How does a small protein hold on to a surface crowded with positive charge? The target, a Myb/SANT-like domain-containing protein from asterids, presents lysines and arginines along its N-terminal loop and neighbouring helices, with a few nonpolar groups among them. Such side chains offer both charged tips and greasy stems, so a binder must balance pairing charges against covering surface. All structures and outcomes here are computed, and none has been measured.

Target sequence: MAGRNKHTWTIEEDAKLIEALLELHVSGKYGGANNGFKPDYLKAVQQLLDVSLPKSCLKAEPHIKSRMKTWKNHFNIVHDMVYGTNTSGFGWDIDKCCVTADAEVWDEYIKIHKGVARFREKPFPQFDNLCKIFGKINIQY

Starting binder, a helical minibinder of 81 residues: SLIQKVTDEFYRVAPDFSPSSLEFVADSLAYKSRILIRANGGEEKEYLDDILDILWEILEDLGMPRAEINRIVTEVERRLQ

Predicted structure:
Amino acid sequence: MAGRNKHTWTIEEDAKLIEALLELHVSGKYGGANNGFKPDYLKAVQQLLDVSLPKSCLKAEPHIKSRMKTWKNHFNIVHDMVYGTNTSGFGWDIDKCCVTADAEVWDEYIKIHKGVARFREKPFPQFDNLCKIFGKINIQY
Amino acid sequence: SLIQKVTDEFYRVAPDFSPSSLEFVADSLAYKSRILIRANGGEEKEYLDDILDILWEILEDLGMPRAEINRIVTEVERRLQ
Repeated sequence: MAGRNKHTWTIEEDAKLIEALLELHVSGKYGGANNGFKPDYLKAVQQLLDVSLPKSCLKAEPHIKSRMKTWKNHFNIVHDMVYGTNTSGFGWDIDKCCVTADAEVWDEYIKIHKGVARFREKPFPQFDNLCKIFGKINIQY
Repeated sequence: SLIQKVTDEFYRVAPDFSPSSLEFVADSLAYKSRILIRANGGEEKEYLDDILDILWEILEDLGMPRAEINRIVTEVERRLQ
């Protein structure tokens, strides 16, 4: 339900969530691509957050599931901008954790896809780790 | 389509938006929702909650107060049931 009592994730909560996802990814127990929304995976994430954020009361549903869906949506948009076959002029700034491009590149792309405006000069610190978790390879040689 | 139904109800609930702001919300909603559905598969009708979450995010990015977003999104959902 999009509406009442939507949780606002803090910087610390986001950091602990990505750490939990990476721990589960490395373990291999839940290692199939596209498994991030299954109930037993979400409960495993919740169990890790119960330890690392004992006062948060973040639940597998709706909190963790909702945040992971948001991250996957943002990831797909940003990944397409940086690594997509029909995009040029976008890069990734490792230090700032944001998409980079000249103003003209941004202006033209936003005309086509108004929803990407939020990524202009906004950090997305989880992006590289989400590449690992969602099974996408960052090929920057 | 469900995306269009959500957009149509949004227009009815939030008539005070300028035409350019309405177009921004509609275009952003369609773009982000299509990416989400394409990535996860299945039938569009199963994504109402996700599309409403995306609508919430768009309104948040526009600077709308949280209470107003909640009123709008809840009413859009009610109208679609």

In the starting model, binder helix 2 lies against target N73, I77 and the stretch from H113 to V116. Helix 3 brings acids to target K6, K69 and R118, and helix 4 meets the N-terminal loop. Every mutation is in the binder, and each round is compared with the parent sequence, the best design up to that point.

If we make N70Q, do we lose predicted affinity? No, we gain it. On helix 4, glutamine keeps the hydrogen bond to the backbone of target R4, though it gives up asparagine's packing there. Binder W56 and R66 now reach target N5, and binder E23 forms a salt bridge with target K114. The longer amide may let the loop settle more comfortably. N70Q joins the parent sequence.

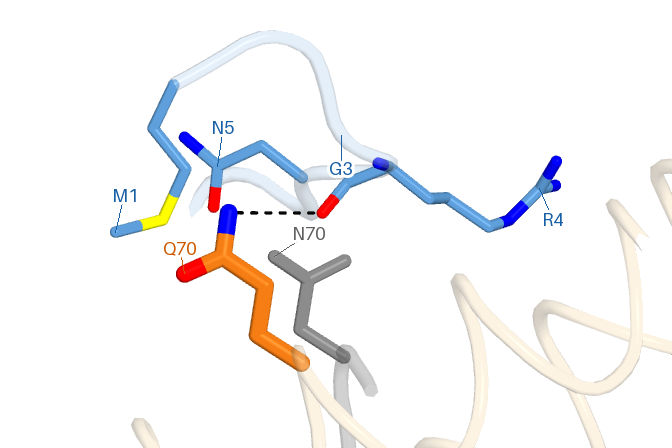
N70Q near target G3, R4 and N5, with the old side chain in gray, the new one in orange and target residues in blue. Here and below, any dashes link polar atoms that lie close in one sampled model; a bond that most other predictions lack is treated as absent in the text.

With K32F/L36F/I58T, is modelled binding tightened or loosened? Loosened, by the look of it. On helix 2, K32 touched target N73 and G115, and L36 rested on target N73. The binder now shifts, and neither ring finds a steady partner, nor does T58 on helix 3. Binder E23 and F24 let go of target K114. The blame cannot be assigned to any one mutation, and the parent sequence stands.

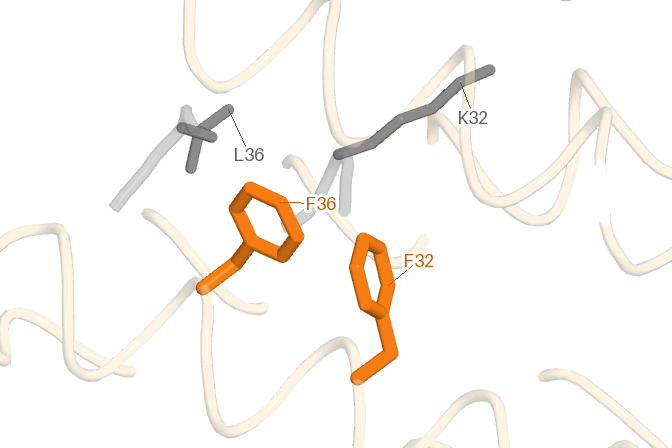
K32F and L36F, with the old binder laid onto the new pose and no target residue close enough to draw.

How would binding shift if the binder took on E23M/R66H/E77D? It would likely weaken a great deal, and no reliable complex emerges. Binder E23 and E77 formed salt bridges with target K114 and R4, while R66 hydrogen-bonded to target N5, K6 and T8. Removing one charge and shortening two side chains may disturb too much at once. We discard all three.

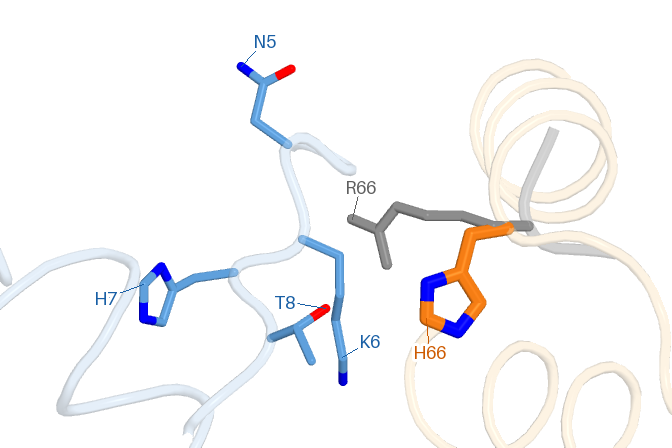
R66H near target N5, K6, H7 and T8.

Suppose E23D/K32N/Q70N were present. Would the binder be predicted to bind more poorly? Yes, much more poorly. D23 only grazes target K114, and N32 trades lysine's contacts with target N73 and G115 for packing on I77. Restoring N70 keeps the bond to target R4, but the contacts with target N5 disappear. Undoing the earlier gain probably explains part of the drop, and nothing is kept.

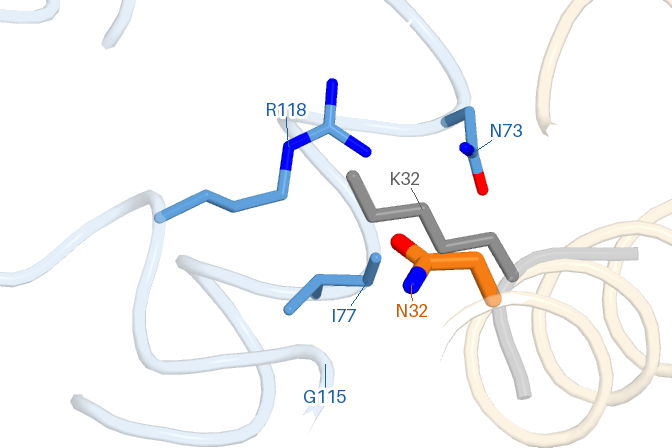
K32N among target N73, I77, G115 and R118.

If we make K32F alone, does computed affinity suffer? Yes, it falls sharply. K32 sits close to the like charge of target R118, so removing it might seem helpful. Yet the ring makes no lasting contact, the binder moves, and helix 2 loses its hold on target K114 and G115. These surroundings apparently cannot seat a phenylalanine, so the parent sequence is unchanged.

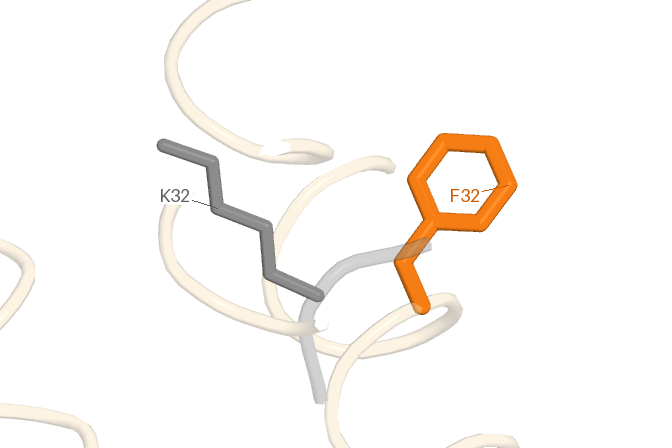
K32F, with the old binder laid onto the new pose and no target residue within drawing range.

With K32F/L36F/D61Y, is predicted binding tightened or loosened? Tightened, it appears. F32 keeps lysine's backbone hydrogen bond to target N73 and nestles among target H74, I77, G115, R118 and F119. F36 covers target K69 as well as N73. On helix 3, Y61 gives up aspartate's salt bridge but still lies against target R118. Since K32F failed alone, the likely benefit, burying this partly nonpolar patch, depends on its companions. All three are carried forward.

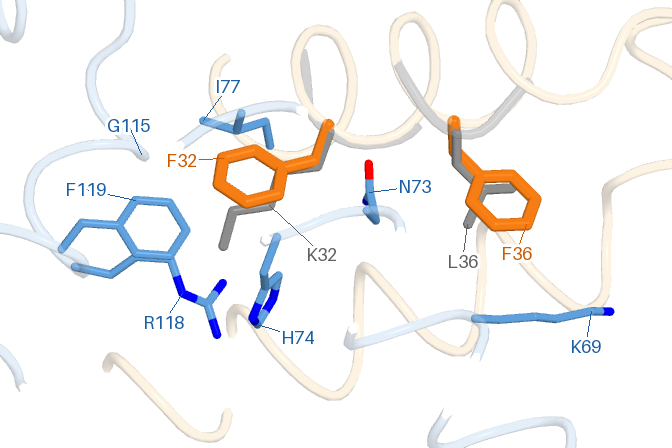
K32F and L36F against target K69, N73, H74, I77, G115, R118 and F119.

How would binding shift if the binder took on I58T? It would probably strengthen. Isoleucine merely brushed target R118, whereas threonine hydrogen-bonds to it. Binder S28 also switches from target G115 to R118, and binder E60 bonds to target T8. A small hydroxyl seems a better neighbour for the arginine's tip. This design differs from the second round's only by D61Y, so that mutation matters to the combination. I58T enters the parent sequence.

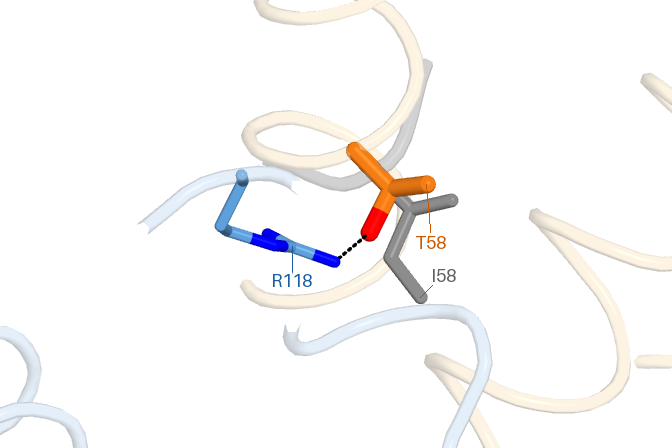
I58T beside target R118.

Suppose D53W were present. Would this be a poorer binder in the model? Yes, a far poorer one. D53, on helix 3, formed a salt bridge with target R4. Tryptophan instead lies against target K6, S66 and K69, while binder Y31 loses target I77 and F32 loses its bond to target N73. The bulky ring probably nudges helix 2 out of its fit, so we keep D53.

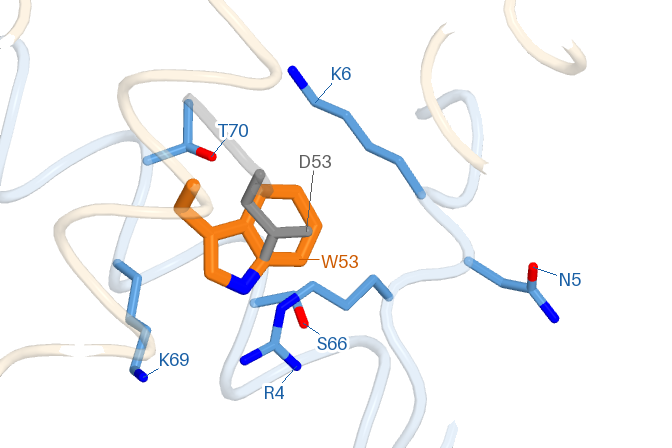
D53W among target R4, N5, K6, S66, K69 and T70.

If we make E77Q, do we lose predicted affinity? No, it is about the same. On helix 4, a salt bridge to target R4 becomes a hydrogen bond, and binder E57 loses its bond to target H74. A neutral polar partner seems sufficient here, perhaps because binder D53 also pairs with R4. With no gain, the parent sequence keeps E77.

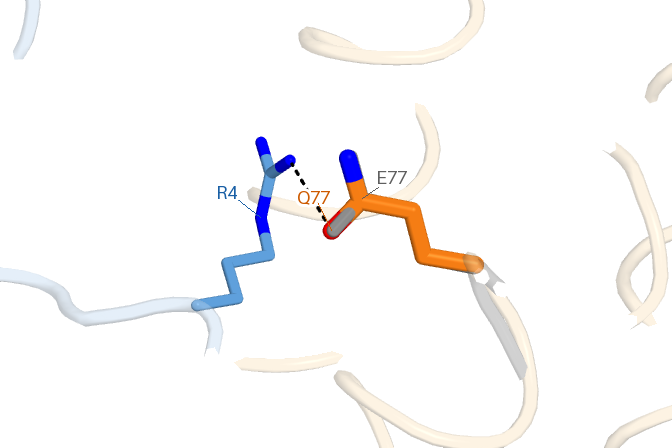
E77Q beside target R4.

With F36L, is modelled binding tightened or loosened? Greatly loosened, by all appearances. Phenylalanine covered target K69 and N73, but leucine holds neither, and the binder slides away from its contacts with target K114 and G115. Leucine served while position 32 was lysine, which suggests that F32 needs the second ring to stay seated. F36 remains.

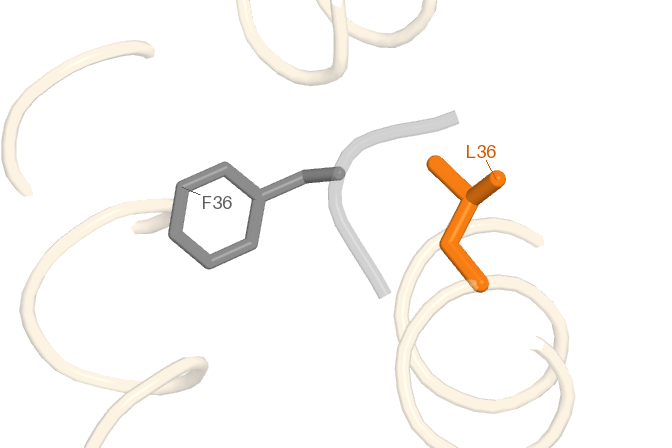
F36L, with the old binder laid onto the new pose and no target residue near enough to show.

How would binding shift if the binder took on F32W? It would likely weaken severely. Phenylalanine fitted among target H74, I77, G115, R118 and F119, whereas tryptophan has no stable contact and the binder is displaced. The space seems too tight for a double ring, and we retain F32.

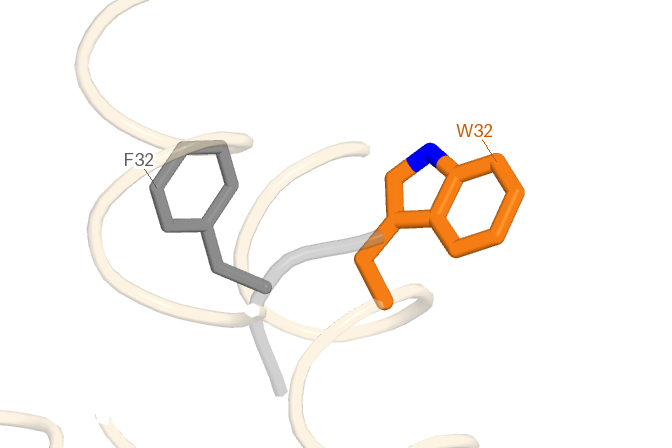
F32W, with the old binder laid onto the new pose and no target residue close enough to appear.

Suppose F24Y/Y31F/N40A were present. Would we expect a poorer binder? Yes, markedly poorer. All three lie on helix 2, where F24 rested on target K114 and G115, Y31 rested on target I77, H113 and V116, and N40 had no regular partner. The binder repositions and none of the replacements engages. Adding one hydroxyl or removing the other could be responsible, but this round cannot separate them or clear N40A. The set is dropped.

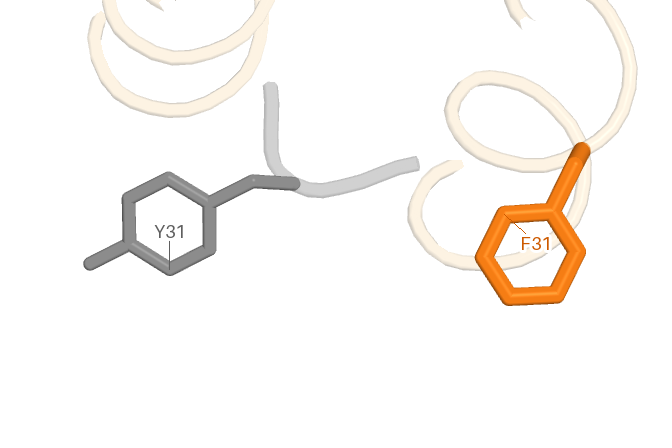
Y31F, with the old binder laid onto the new pose and no target residue in drawing range.

If we make E57P, do we lose computed affinity? Yes, it falls steeply, and the binder can no longer be placed with confidence. E57 formed a salt bridge with target K6 and hydrogen bonds with target T70 and H74. Proline offers none of these and probably also distorts helix 3, since it lacks a backbone NH. E57 stays.

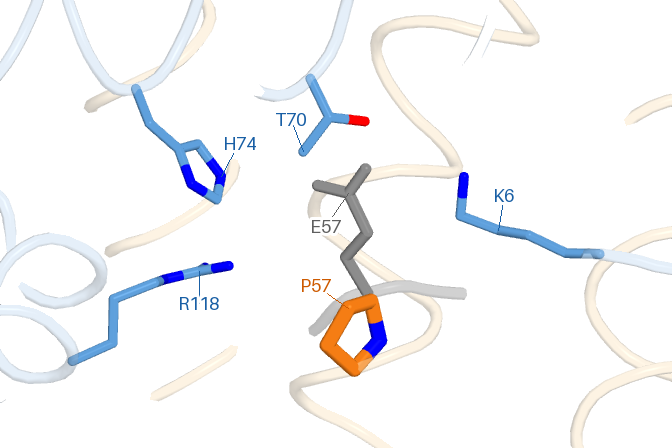
E57P laid onto the earlier design's pose, near target K6, T70, H74 and R118.

With R66Y, is predicted binding tightened or loosened? Seemingly neither. Tyrosine keeps arginine's hydrogen bond to the backbone of target K6 but loses those to target N5 and T8. Binder Q70 picks up target N5, which may compensate. Arginine appears replaceable here, though the parent sequence keeps it.

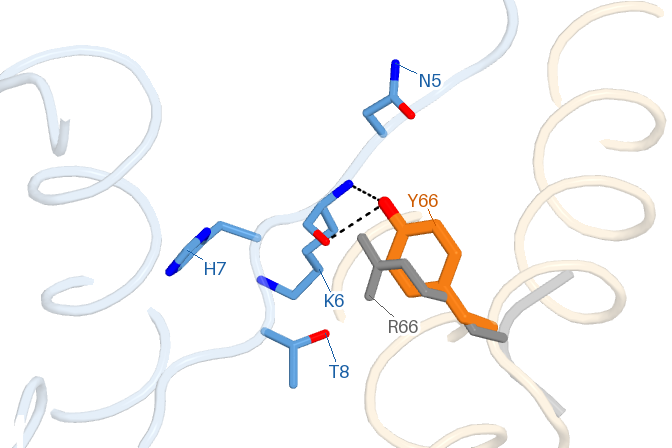
R66Y near target N5, K6, H7 and T8.

How would binding shift if the binder took on Y31K/N40S/E57S? It would probably weaken drastically, with no dependable pose left. Lysine replaces the ring that lay on target I77, H113 and V116, bringing positive charge to a basic surface. S57 is probably too short to bridge target K6, T70 and H74, while N40 had no steady contact to lose. Either of the two interface changes could explain the result, and none of the three is adopted.

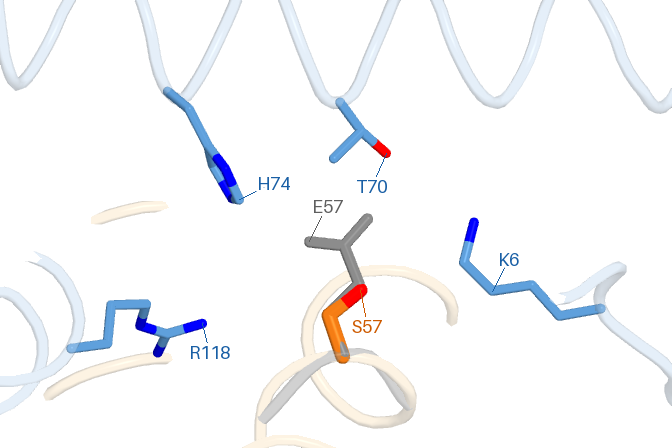
E57S laid onto the earlier design's pose, near target K6, T70, H74 and R118.

Suppose I54V/Y61A/T74I were present. Would the modelled binder become poorer? No, about as good as before. V54, like isoleucine, only skims target N73, and A61 still touches target R118. On helix 4, I74 packs against target R4, replacing threonine's bond to that backbone and its contact with target G3. Since alanine is tolerated at 61 in this company, D61Y may have helped more by removing aspartate than by adding a ring, though the contacts do not show why. The parent sequence stands.

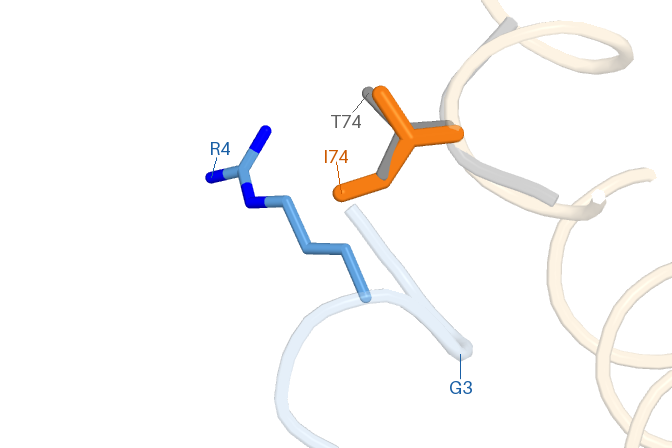
T74I beside target G3 and R4.

If we make E23D, do we lose predicted affinity? No, it is kept. On helix 2, glutamate packed against target K114, and aspartate forms a salt bridge with it instead. Either acid seems adequate, hinting that the fourth round's loss came from the other mutations, although the parent sequence was different then. E23 is retained.

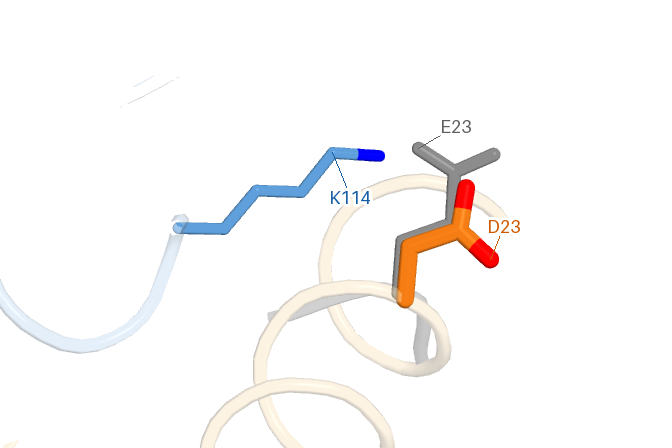
E23D beside target K114.

With E23D/D53N/R66A, is computed binding tightened or loosened? Neither, it seems. D23 packs and pairs with target K114. N53 gives up the salt bridge to target R4 but touches target K6 and hydrogen-bonds to target T70. A66 loses all of arginine's bonds to the loop. That this costs so little suggests the trouble with D53W was bulk more than lost charge. These mutations are not carried forward.

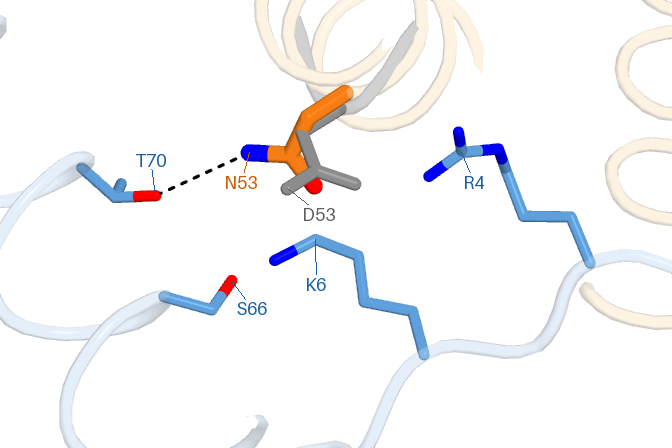
D53N among target R4, K6, S66 and T70.

The best design overall carries K32F/L36F/I58T/D61Y/N70Q. It has a confidently modelled interface and is predicted to bind far better than the starting binder.

Final binder: SLIQKVTDEFYRVAPDFSPSSLEFVADSLAYFSRIFIRANGGEEKEYLDDILDILWETLEYLGMPRAEIQRIVTEVERRLQ

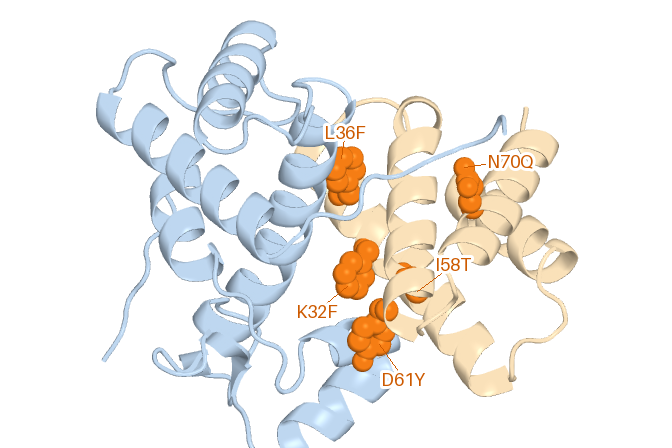
The whole final complex, with the target in pale blue, the binder in pale orange and the side chains that differ from the start as orange spheres.

What, then, does this target want? The predictions favor phenylalanines at binder positions 32 and 36, one settled among target H74, I77, R118 and F119 and the other covering target K69 and N73, with tyrosine or perhaps alanine replacing the aspartate at 61. They favor threonine at 58 to bond with target R118, glutamine at 70 against the N-terminal loop, and glutamate at 57 to link target K6, T70 and H74. Binder F24 and Y31 look worth preserving, although they were only changed in groups.

The models are more forgiving at binder positions 23, 66 and 77, and they accept a small polar side chain at 53 whether charged or neutral. They argue against tryptophan at 32 or 53, proline at 57, and introducing F32 without its supporting changes at 36 and 61.